# Nanobody side chains at an aromatic and polar site of a DnaA N-terminal domain-containing protein

A protein surface that mixes aromatic rings with charged and polar groups poses two problems at once. A binder must cover the rings with side chains of matching shape, and it must compensate any polar group that it strips of water. The target here, a DnaA N-terminal domain-containing protein from Oceanobacillus, presents such a site, formed mostly by helices. Every structure and binding outcome described here is computed rather than measured.

Target sequence: MDVEQLWSEVLERIQQRIQKASYDTWFKNTKAVEMKDNLLIIETANEFQRDWLENRYKEQVEELLYVLTGERLKASFTIGEKMMMTSSTTEAHSQTKYIDVSDLLKKIENLERRVSELEKK

Starting nanobody (VHH): QVQLVESGGGLVQAGGSLRLSCAASGSISSIAFMGWYRQAPGKQRELVAAIMSGGSTNYADSVKGRFTISRDNAKNTVYLQMNSLKPGDTAVYYCNLQGKSSSPEDEYWGQGTQVTVSS

Structure prediction before any mutation:
Amino acid sequence: MDVEQLWSEVLERIQQRIQKASYDTWFKNTKAVEMKDNLLIIETANEFQRDWLENRYKEQVEELLYVLTGERLKASFTIGEKMMMTSSTTEAHSQTKYIDVSDLLKKIENLERRVSELEKK
Amino acid sequence: QVQLVESGGGLVQAGGSLRLSCAASGSISSIAFMGWYRQAPGKQRELVAAIMSGGSTNYADSVKGRFTISRDNAKNTVYLQMNSLKPGDTAVYYCNLQGKSSSPEDEYWGQGTQVTVSS
């Protein structure tokens, strides 16, 4: 199941559980953009939406992902326009002042994974 | 059981102001979100303004600079100050409250209050 289909299944389950106005506000315009290292990346339209989903719905989403896949997947919510990479940053490291949003997000995900591993001890 | 009661709606001329109130009552353990939605005839209900428990606010683009959301935590009441009203703001305004639990049953709606802006 690709990430777009998986997210569509999650959204269908959420739409059945909450009122239409809340679904339209928080979920309708979201999309899954990639899966990496068992982390599903979901784009949101703005910081308010991202923060709300991360703080209130993350556990419910992760529970639905487990129901749908049998795997303990994690979800991360991000802002779509700020996730658009300028494509040149990795190739021009000596001169570039450009912000590499995709690379920052990968570093954050890696740090989160490392913190989680340390907490298991 | 949580009940939400909206008040403050009515008829006002364009350029005027109204202040909506939404009082929450009942067995409320914690409030994570309070907000105002509106629905004009034949349109979908849309978020107008919201405030989270930490004080973070958000507004629809169509009302930014004209509407202000605020709350009184001691009274579990949220307010919407609506200034420079336009005929396009005519709608039923609904209060929405979501509690700390992520359960769908921890979401509440008021009955709505009519706002009519005449030209």

Residues are numbered sequentially along each chain, without an antibody numbering scheme. Each variant is made from, and compared with, the parent sequence, meaning the best design up to that point.

## P104R

Binder P104, in CDR3, only grazes target R17, I18 and Q60. With P104R, predicted binding comes out weaker than for the parent sequence, and proline stays. The variant has no reliable pose, so any reason is conjecture: proline may help shape the loop, or the added positive charge may be unwelcome near target R17.

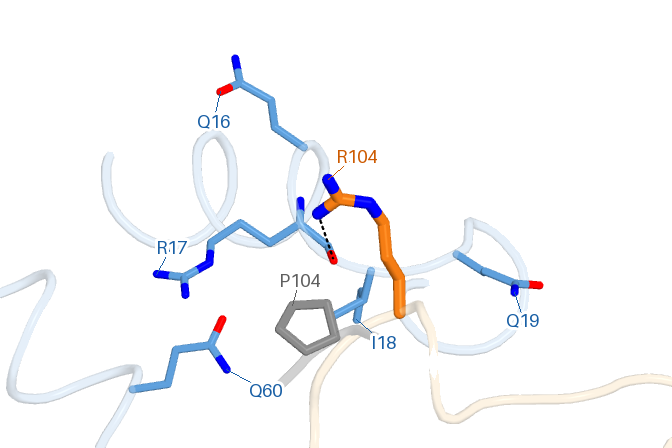
P104R near target R17, I18 and Q60, with the old side chain gray, the new one orange and target residues blue. Here and below, any dashes link polar atoms that lie close in one sampled model; some don't hold up in repeat predictions, and the text doesn't count them.

## F33W, A50L and E107D

Binder F33 (CDR1) rests against target W26 and W52, binder A50 (CDR2) meets target F48, and binder E107 (CDR3) hydrogen-bonds to target S22. The variant carrying F33W, A50L and E107D is predicted to be a far worse binder than the parent sequence and is discarded. Its placement is uncertain. Larger side chains may crowd the target's rings, and aspartate may fall short of the serine, but these effects cannot be separated.

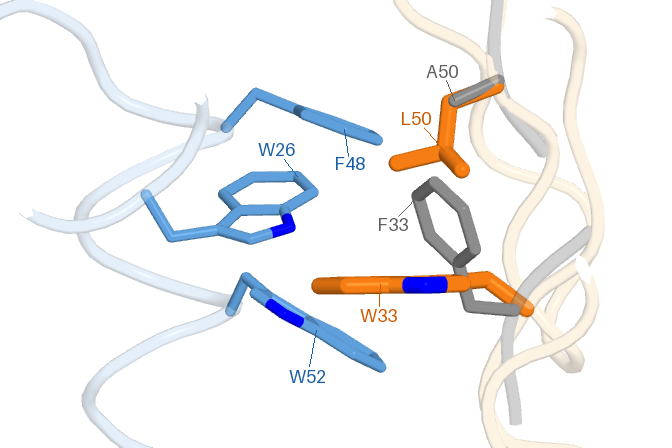
F33W and A50L beside target W26, F48 and W52, with the variant laid onto the earlier design's pose.

## Q98D

Binder Q98, in CDR3, lies against target W52 and R56 and hydrogen-bonds to the arginine. What Q98D produces is weaker predicted binding, so glutamine remains. No dependable pose emerges. Although aspartate could in principle pair with arginine, a short, charged side chain is probably costly to bury beside a tryptophan.

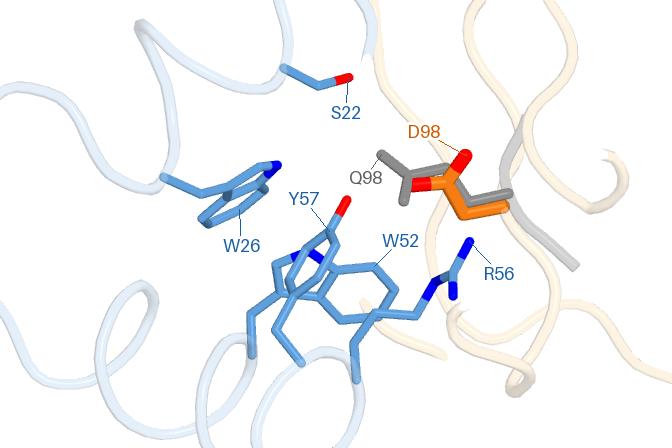
Q98D among target S22, W26, W52, R56 and Y57.

## A32I

Binder A32, in CDR1, touches target W52. With A32I, computed binding comes out about equal to that of the parent sequence, which is retained. Isoleucine touches the same tryptophan, while binder S102 loses its backbone hydrogen bond to target Q60. The extra hydrocarbon appears to offer no net benefit.

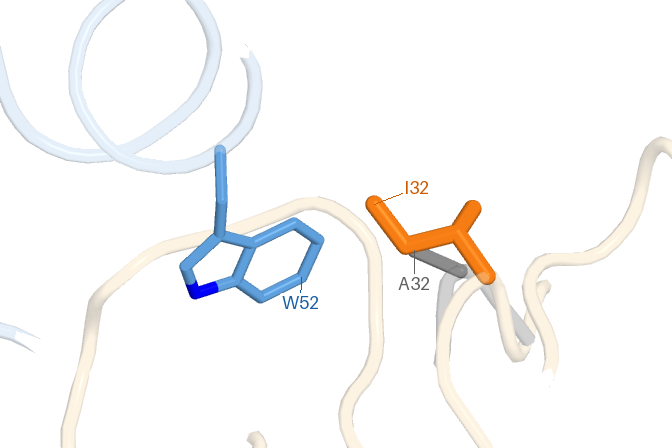
A32I beside target W52, with the old binder laid onto the new pose.

## M52F

Binder M52, in CDR2, contacts target F48 and W52. The M52F variant is modelled as a worse binder than the parent sequence and is dropped. It cannot be placed with confidence; a rigid ring may fit these two aromatic residues less well than an aliphatic chain does.

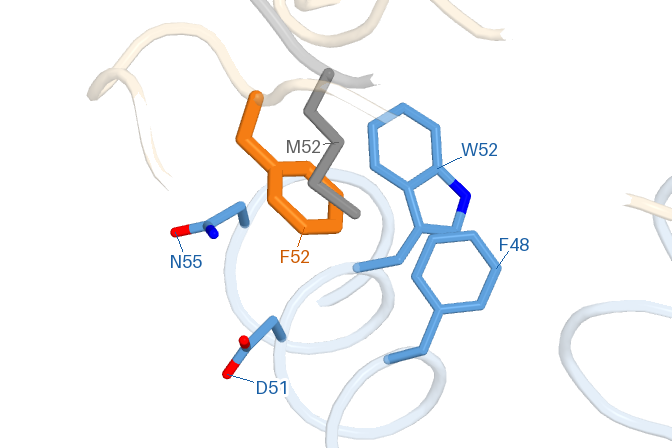
M52F near target F48, D51, W52 and N55.

## F33M

Binder F33 sets its ring against target W26 and W52. F33M produces much tighter predicted binding, and this variant becomes the parent sequence. Methionine keeps both tryptophan contacts and also reaches target F48. Elsewhere, binder S56 meets target F48 and binder Q98 gains a hydrogen bond to target S22, while binder S102 loses its backbone bond to target Q60 and binder W109 its packing against target Q19. A slender, flexible side chain plausibly settles among the rings more easily than phenylalanine.

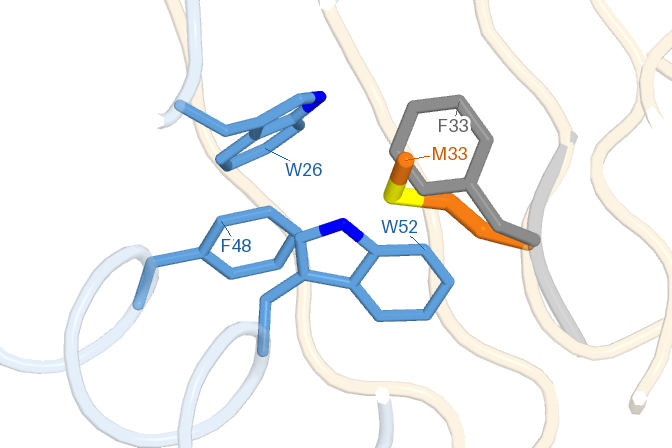
F33M with target W26, F48 and W52.

## M52I, S101L and E107N

Binder M52 touches target F48 and W52, and the backbone of binder S101 hydrogen-bonds to target R56. Binder E107 lies against target Q19 and bonds to target S22. With M52I, S101L and E107N, predicted binding comes out far weaker than for the parent sequence, and the set is rejected. There is no trustworthy pose from which to apportion the loss.

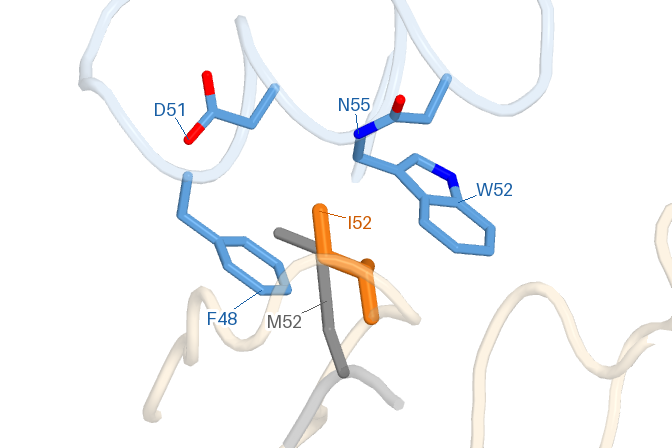
M52I near target F48, D51, W52 and N55.

## M52T

The binder's M52 spans target F48 and W52. The M52T variant is expected to bind less well than the parent sequence, so methionine stays. Threonine still meets target F48 but no longer reaches the tryptophan, suggesting that it is too short and polar to cover both rings.

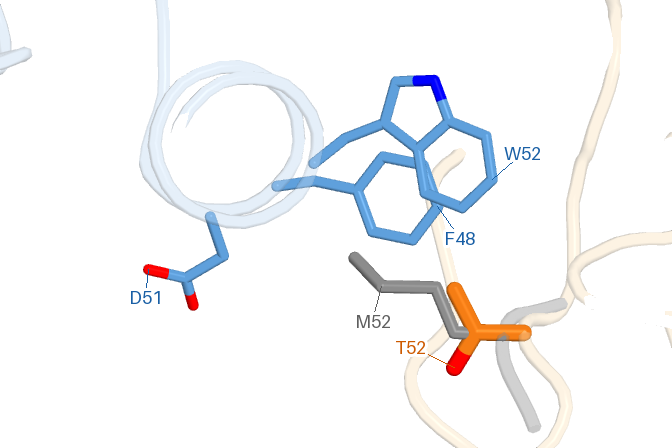
M52T beside target F48, D51 and W52.

## E107Y

Binder E107 contacts target Q19 and hydrogen-bonds to target S22. What E107Y produces is far weaker computed binding, and glutamate is kept. The variant's pose is unresolved, but a bulky phenol probably cannot reproduce the hydrogen bonding of a carboxylate at this polar edge.

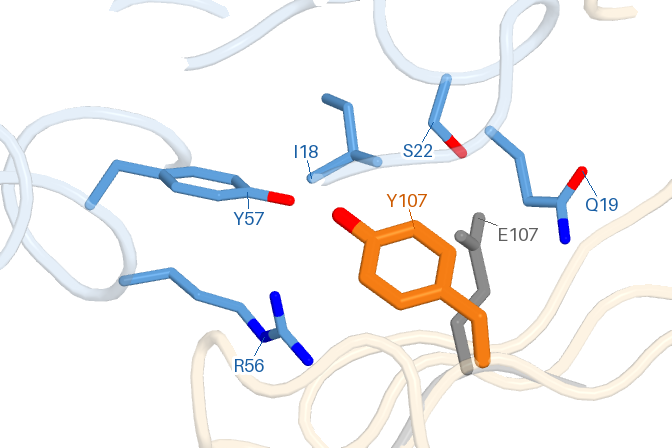
E107Y near target I18, Q19, S22, R56 and Y57, with the variant laid onto the earlier design's pose.

## Q98W, G99Q and E107T

Binder Q98 touches target W52 and R56 and hydrogen-bonds to target S22 and R56. The backbone of binder G99 also bonds to that arginine, while binder E107 engages target Q19 and S22. With Q98W, G99Q and E107T, modelled binding comes out far weaker than for the parent sequence, and none is adopted. No reliable pose is available. An oversized ring, the loss of glycine's flexibility and the removal of the carboxylate are all possible causes.

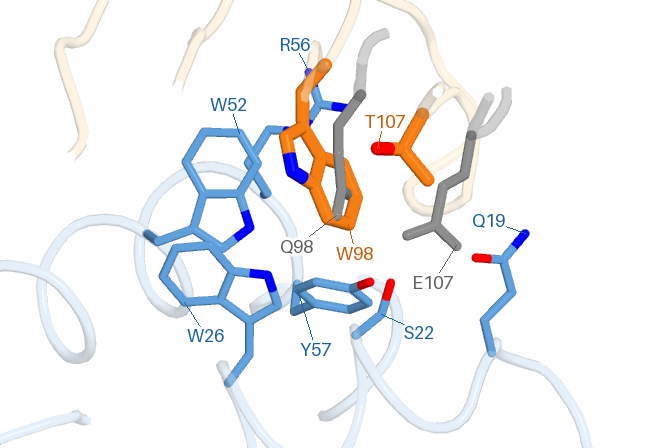
Q98W and E107T near target Q19, S22, W52 and R56.

## M52V, N58Y and D106Y

Binder M52 contacts target F48 and W52, binder N58 contacts target F48, and binder D106 merely brushes target R56. The variant with M52V, N58Y and D106Y is predicted to be a worse binder than the parent sequence and is set aside. Each new residue keeps its predecessor's partners, but binder S56 leaves target F48 and binder Q98 loses its hydrogen bond to target S22. The edits may together shift how the nanobody sits.

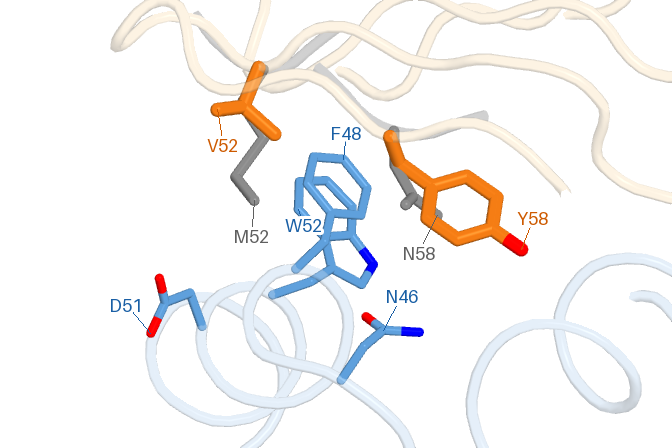
M52V and N58Y near target N46, F48, D51 and W52.

## Q98F

Binder Q98 combines hydrogen bonds to target S22 and R56 with packing against target W52 and R56. Q98F produces tighter predicted binding and enters the parent sequence. Phenylalanine preserves the packing and gives up the hydrogen bonds; binder S102 also loses its contact with target Y57 and its bond to target Q60. A phenyl ring suits both tryptophan and the flat face of arginine, and burying it may be worth more than the polar interactions it replaces.

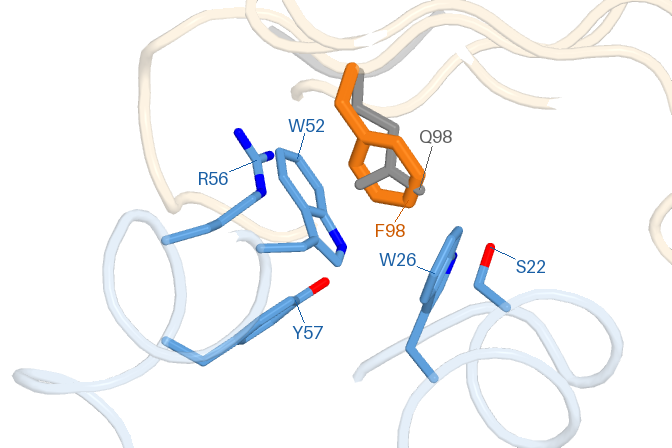
Q98F among target S22, W26, W52, R56 and Y57.

## S102Q

Binder S102 now makes only marginal contact with target R56 and Q60. With S102Q, predicted binding comes out level with the parent sequence, and serine stays. Glutamine hydrogen-bonds to the backbone of target N55 and lies along target R56, while its own backbone bonds to target R56 and Q60. However, binder F98 loses its packing against that arginine and binder S101 its backbone bond to it, so gains and losses may cancel.

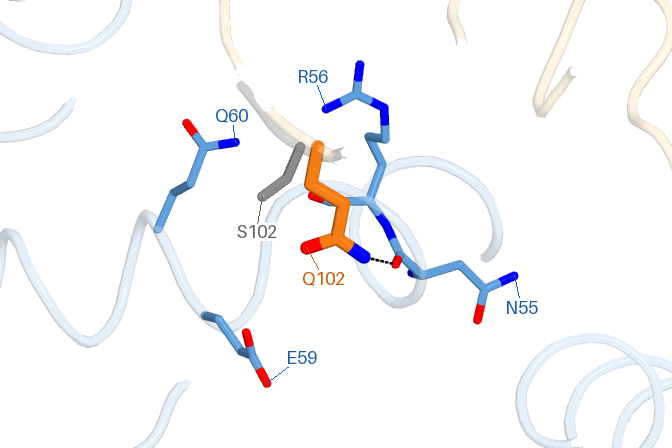
S102Q near target N55, R56, E59 and Q60, with the old binder laid onto the new pose.

## I51Q, S56N and N58D

In CDR2, binder I51 scarcely reaches target F48, whereas binder S56 and N58 rest against it. The variant with I51Q, S56N and N58D is computed to bind about as well as the parent sequence and is not carried forward. Contacts with the ring persist, and binder S102 gains a hydrogen bond to the backbone of target R56. This rim seems to tolerate some polar exchange.

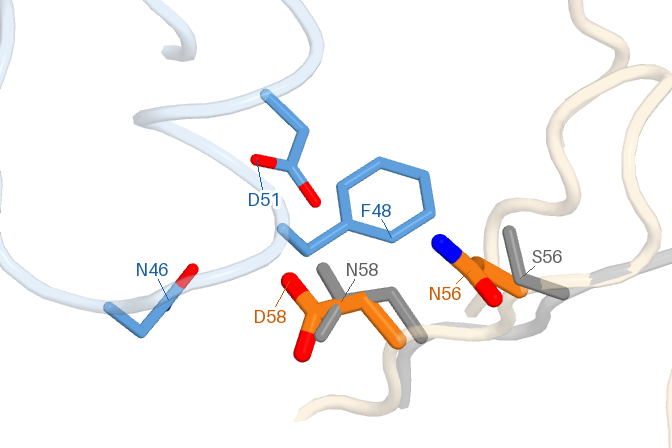
N58D and S56N near target N46, F48 and D51, with the old binder laid onto the new pose.

## M52L, G54W and S101L

Binder M52 touches target F48 and W52, binder G54 has no consistent partner, and binder S101 bonds through its backbone to target R56. What M52L, G54W and S101L produce is tighter modelled binding, and all three join the parent sequence.

Binder L52 and L101 preserve the earlier contacts, while binder W54 lies against target D51, W52 and N55 and hydrogen-bonds to the aspartate. Binder F98 trades target R56 for S22, binder E105 meets target I18, and binder M33 leaves target F48. The surface newly covered by tryptophan is an attractive explanation, but no variant isolates it.

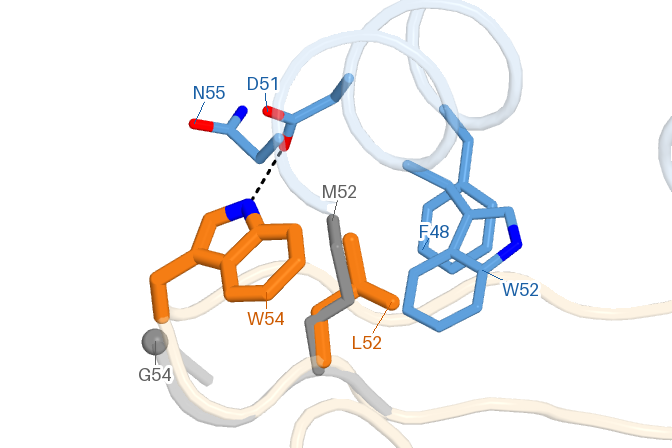
M52L and G54W near target F48, D51, W52 and N55, with the old binder laid onto the new pose.

## F98Q

Binder F98 now rests on target S22 and W52. With F98Q, predicted binding comes out far weaker than for the parent sequence, so phenylalanine remains. Glutamine still touches target W52 and hydrogen-bonds to target Y57. Binder S102 gains a backbone bond to target Q60 and binder P104 meets target R17, but binder E105 leaves target I18 and binder E107 loses its bond to the backbone of target Q19. The ring may therefore help position the rest of CDR3.

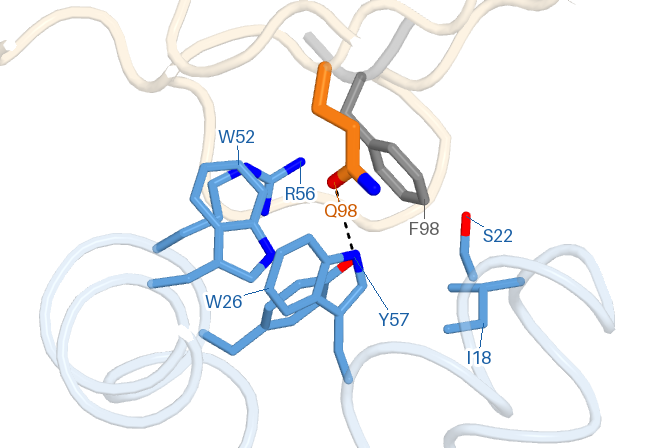
F98Q among target I18, S22, W26, W52, R56 and Y57.

## N58E

Binder N58 borders target F48. The N58E variant is predicted to be about as good a binder as the parent sequence, which stands unchanged. Glutamate keeps the same contact, consistent with a position exposed enough to accommodate a negative charge.

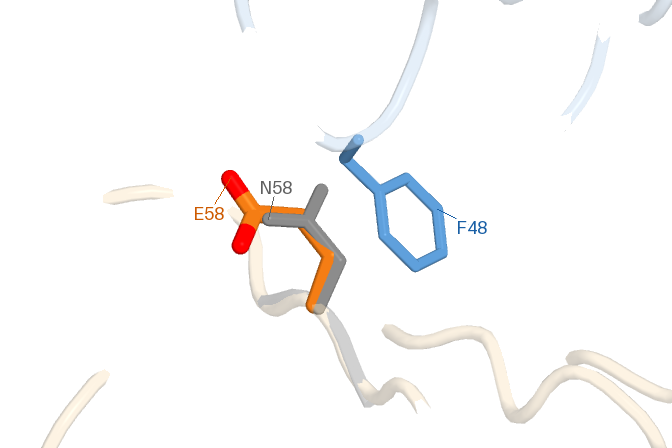
N58E beside target F48, with the old binder laid onto the new pose.

## N96V

Binder N96, at the base of CDR3, only skims target S22. N96V produces far weaker computed binding, and asparagine is retained. Valine makes no lasting target contact. Binder F98 regains target R56 and binder S102 bonds through its backbone to target Q60, while binder E105 loses target I18 and binder E107 its bond to the backbone of target Q19. The slight direct contact does not explain so large an effect; asparagine may instead support the loop's conformation.

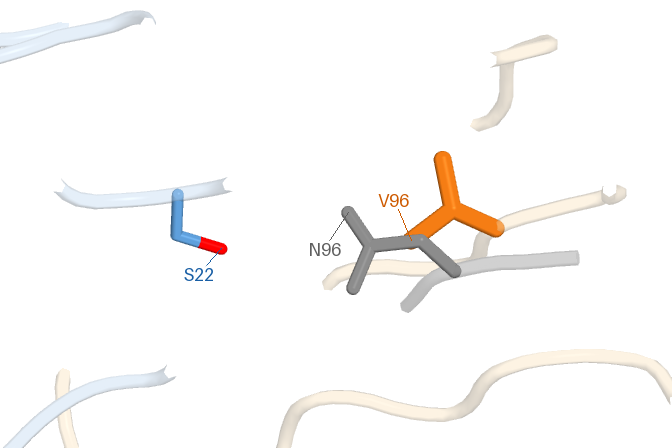
N96V beside target S22.

## The design with F33M, M52L, G54W, Q98F and S101L

The best design overall carries these five edits. Its interface is modelled with confidence, and it is predicted to bind far better than the starting nanobody.

Final sequence: QVQLVESGGGLVQAGGSLRLSCAASGSISSIAMMGWYRQAPGKQRELVAAILSWGSTNYADSVKGRFTISRDNAKNTVYLQMNSLKPGDTAVYYCNLFGKLSSPEDEYWGQGTQVTVSS

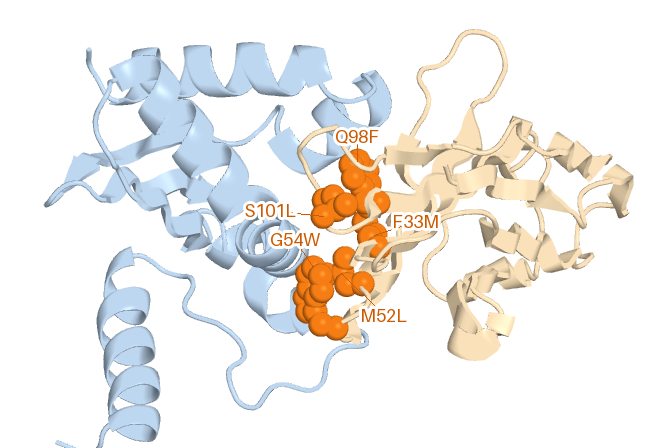
The whole final complex, with the target pale blue, the binder pale orange and side chains that differ from the start shown as orange spheres.

The predictions favor close nonpolar coverage of target W26, F48 and W52. On the binder, this means flexible methionine at 33, phenylalanine rather than glutamine or aspartate at 98, and methionine or leucine at 52. Tryptophan at 54 extends the interface to target D51 and N55, although it is favored only as part of a set with binder L52 and L101.

Around this core, the backbones of binder G99 and L101 hydrogen-bond to target R56. Binder E105 forms a salt bridge with that arginine and bonds to target Y57 and Q60, while binder E107 bonds to target S22 and the backbone of target Q19. The binder's framework residues Y37, R45, L47 and W109 together cover target Q19, A21 and T25, though no edit tests them.

The predictions also favor keeping binder N96, P104 and E107, and avoiding phenylalanine or threonine at binder position 52. The exchanges tried at binder positions 32 and 102, and the polar ones at 56 and 58, bring no clear predicted gain. Overall, fit against the target's rings and preservation of the CDR3 arrangement appear to matter more than added hydrogen bonds alone.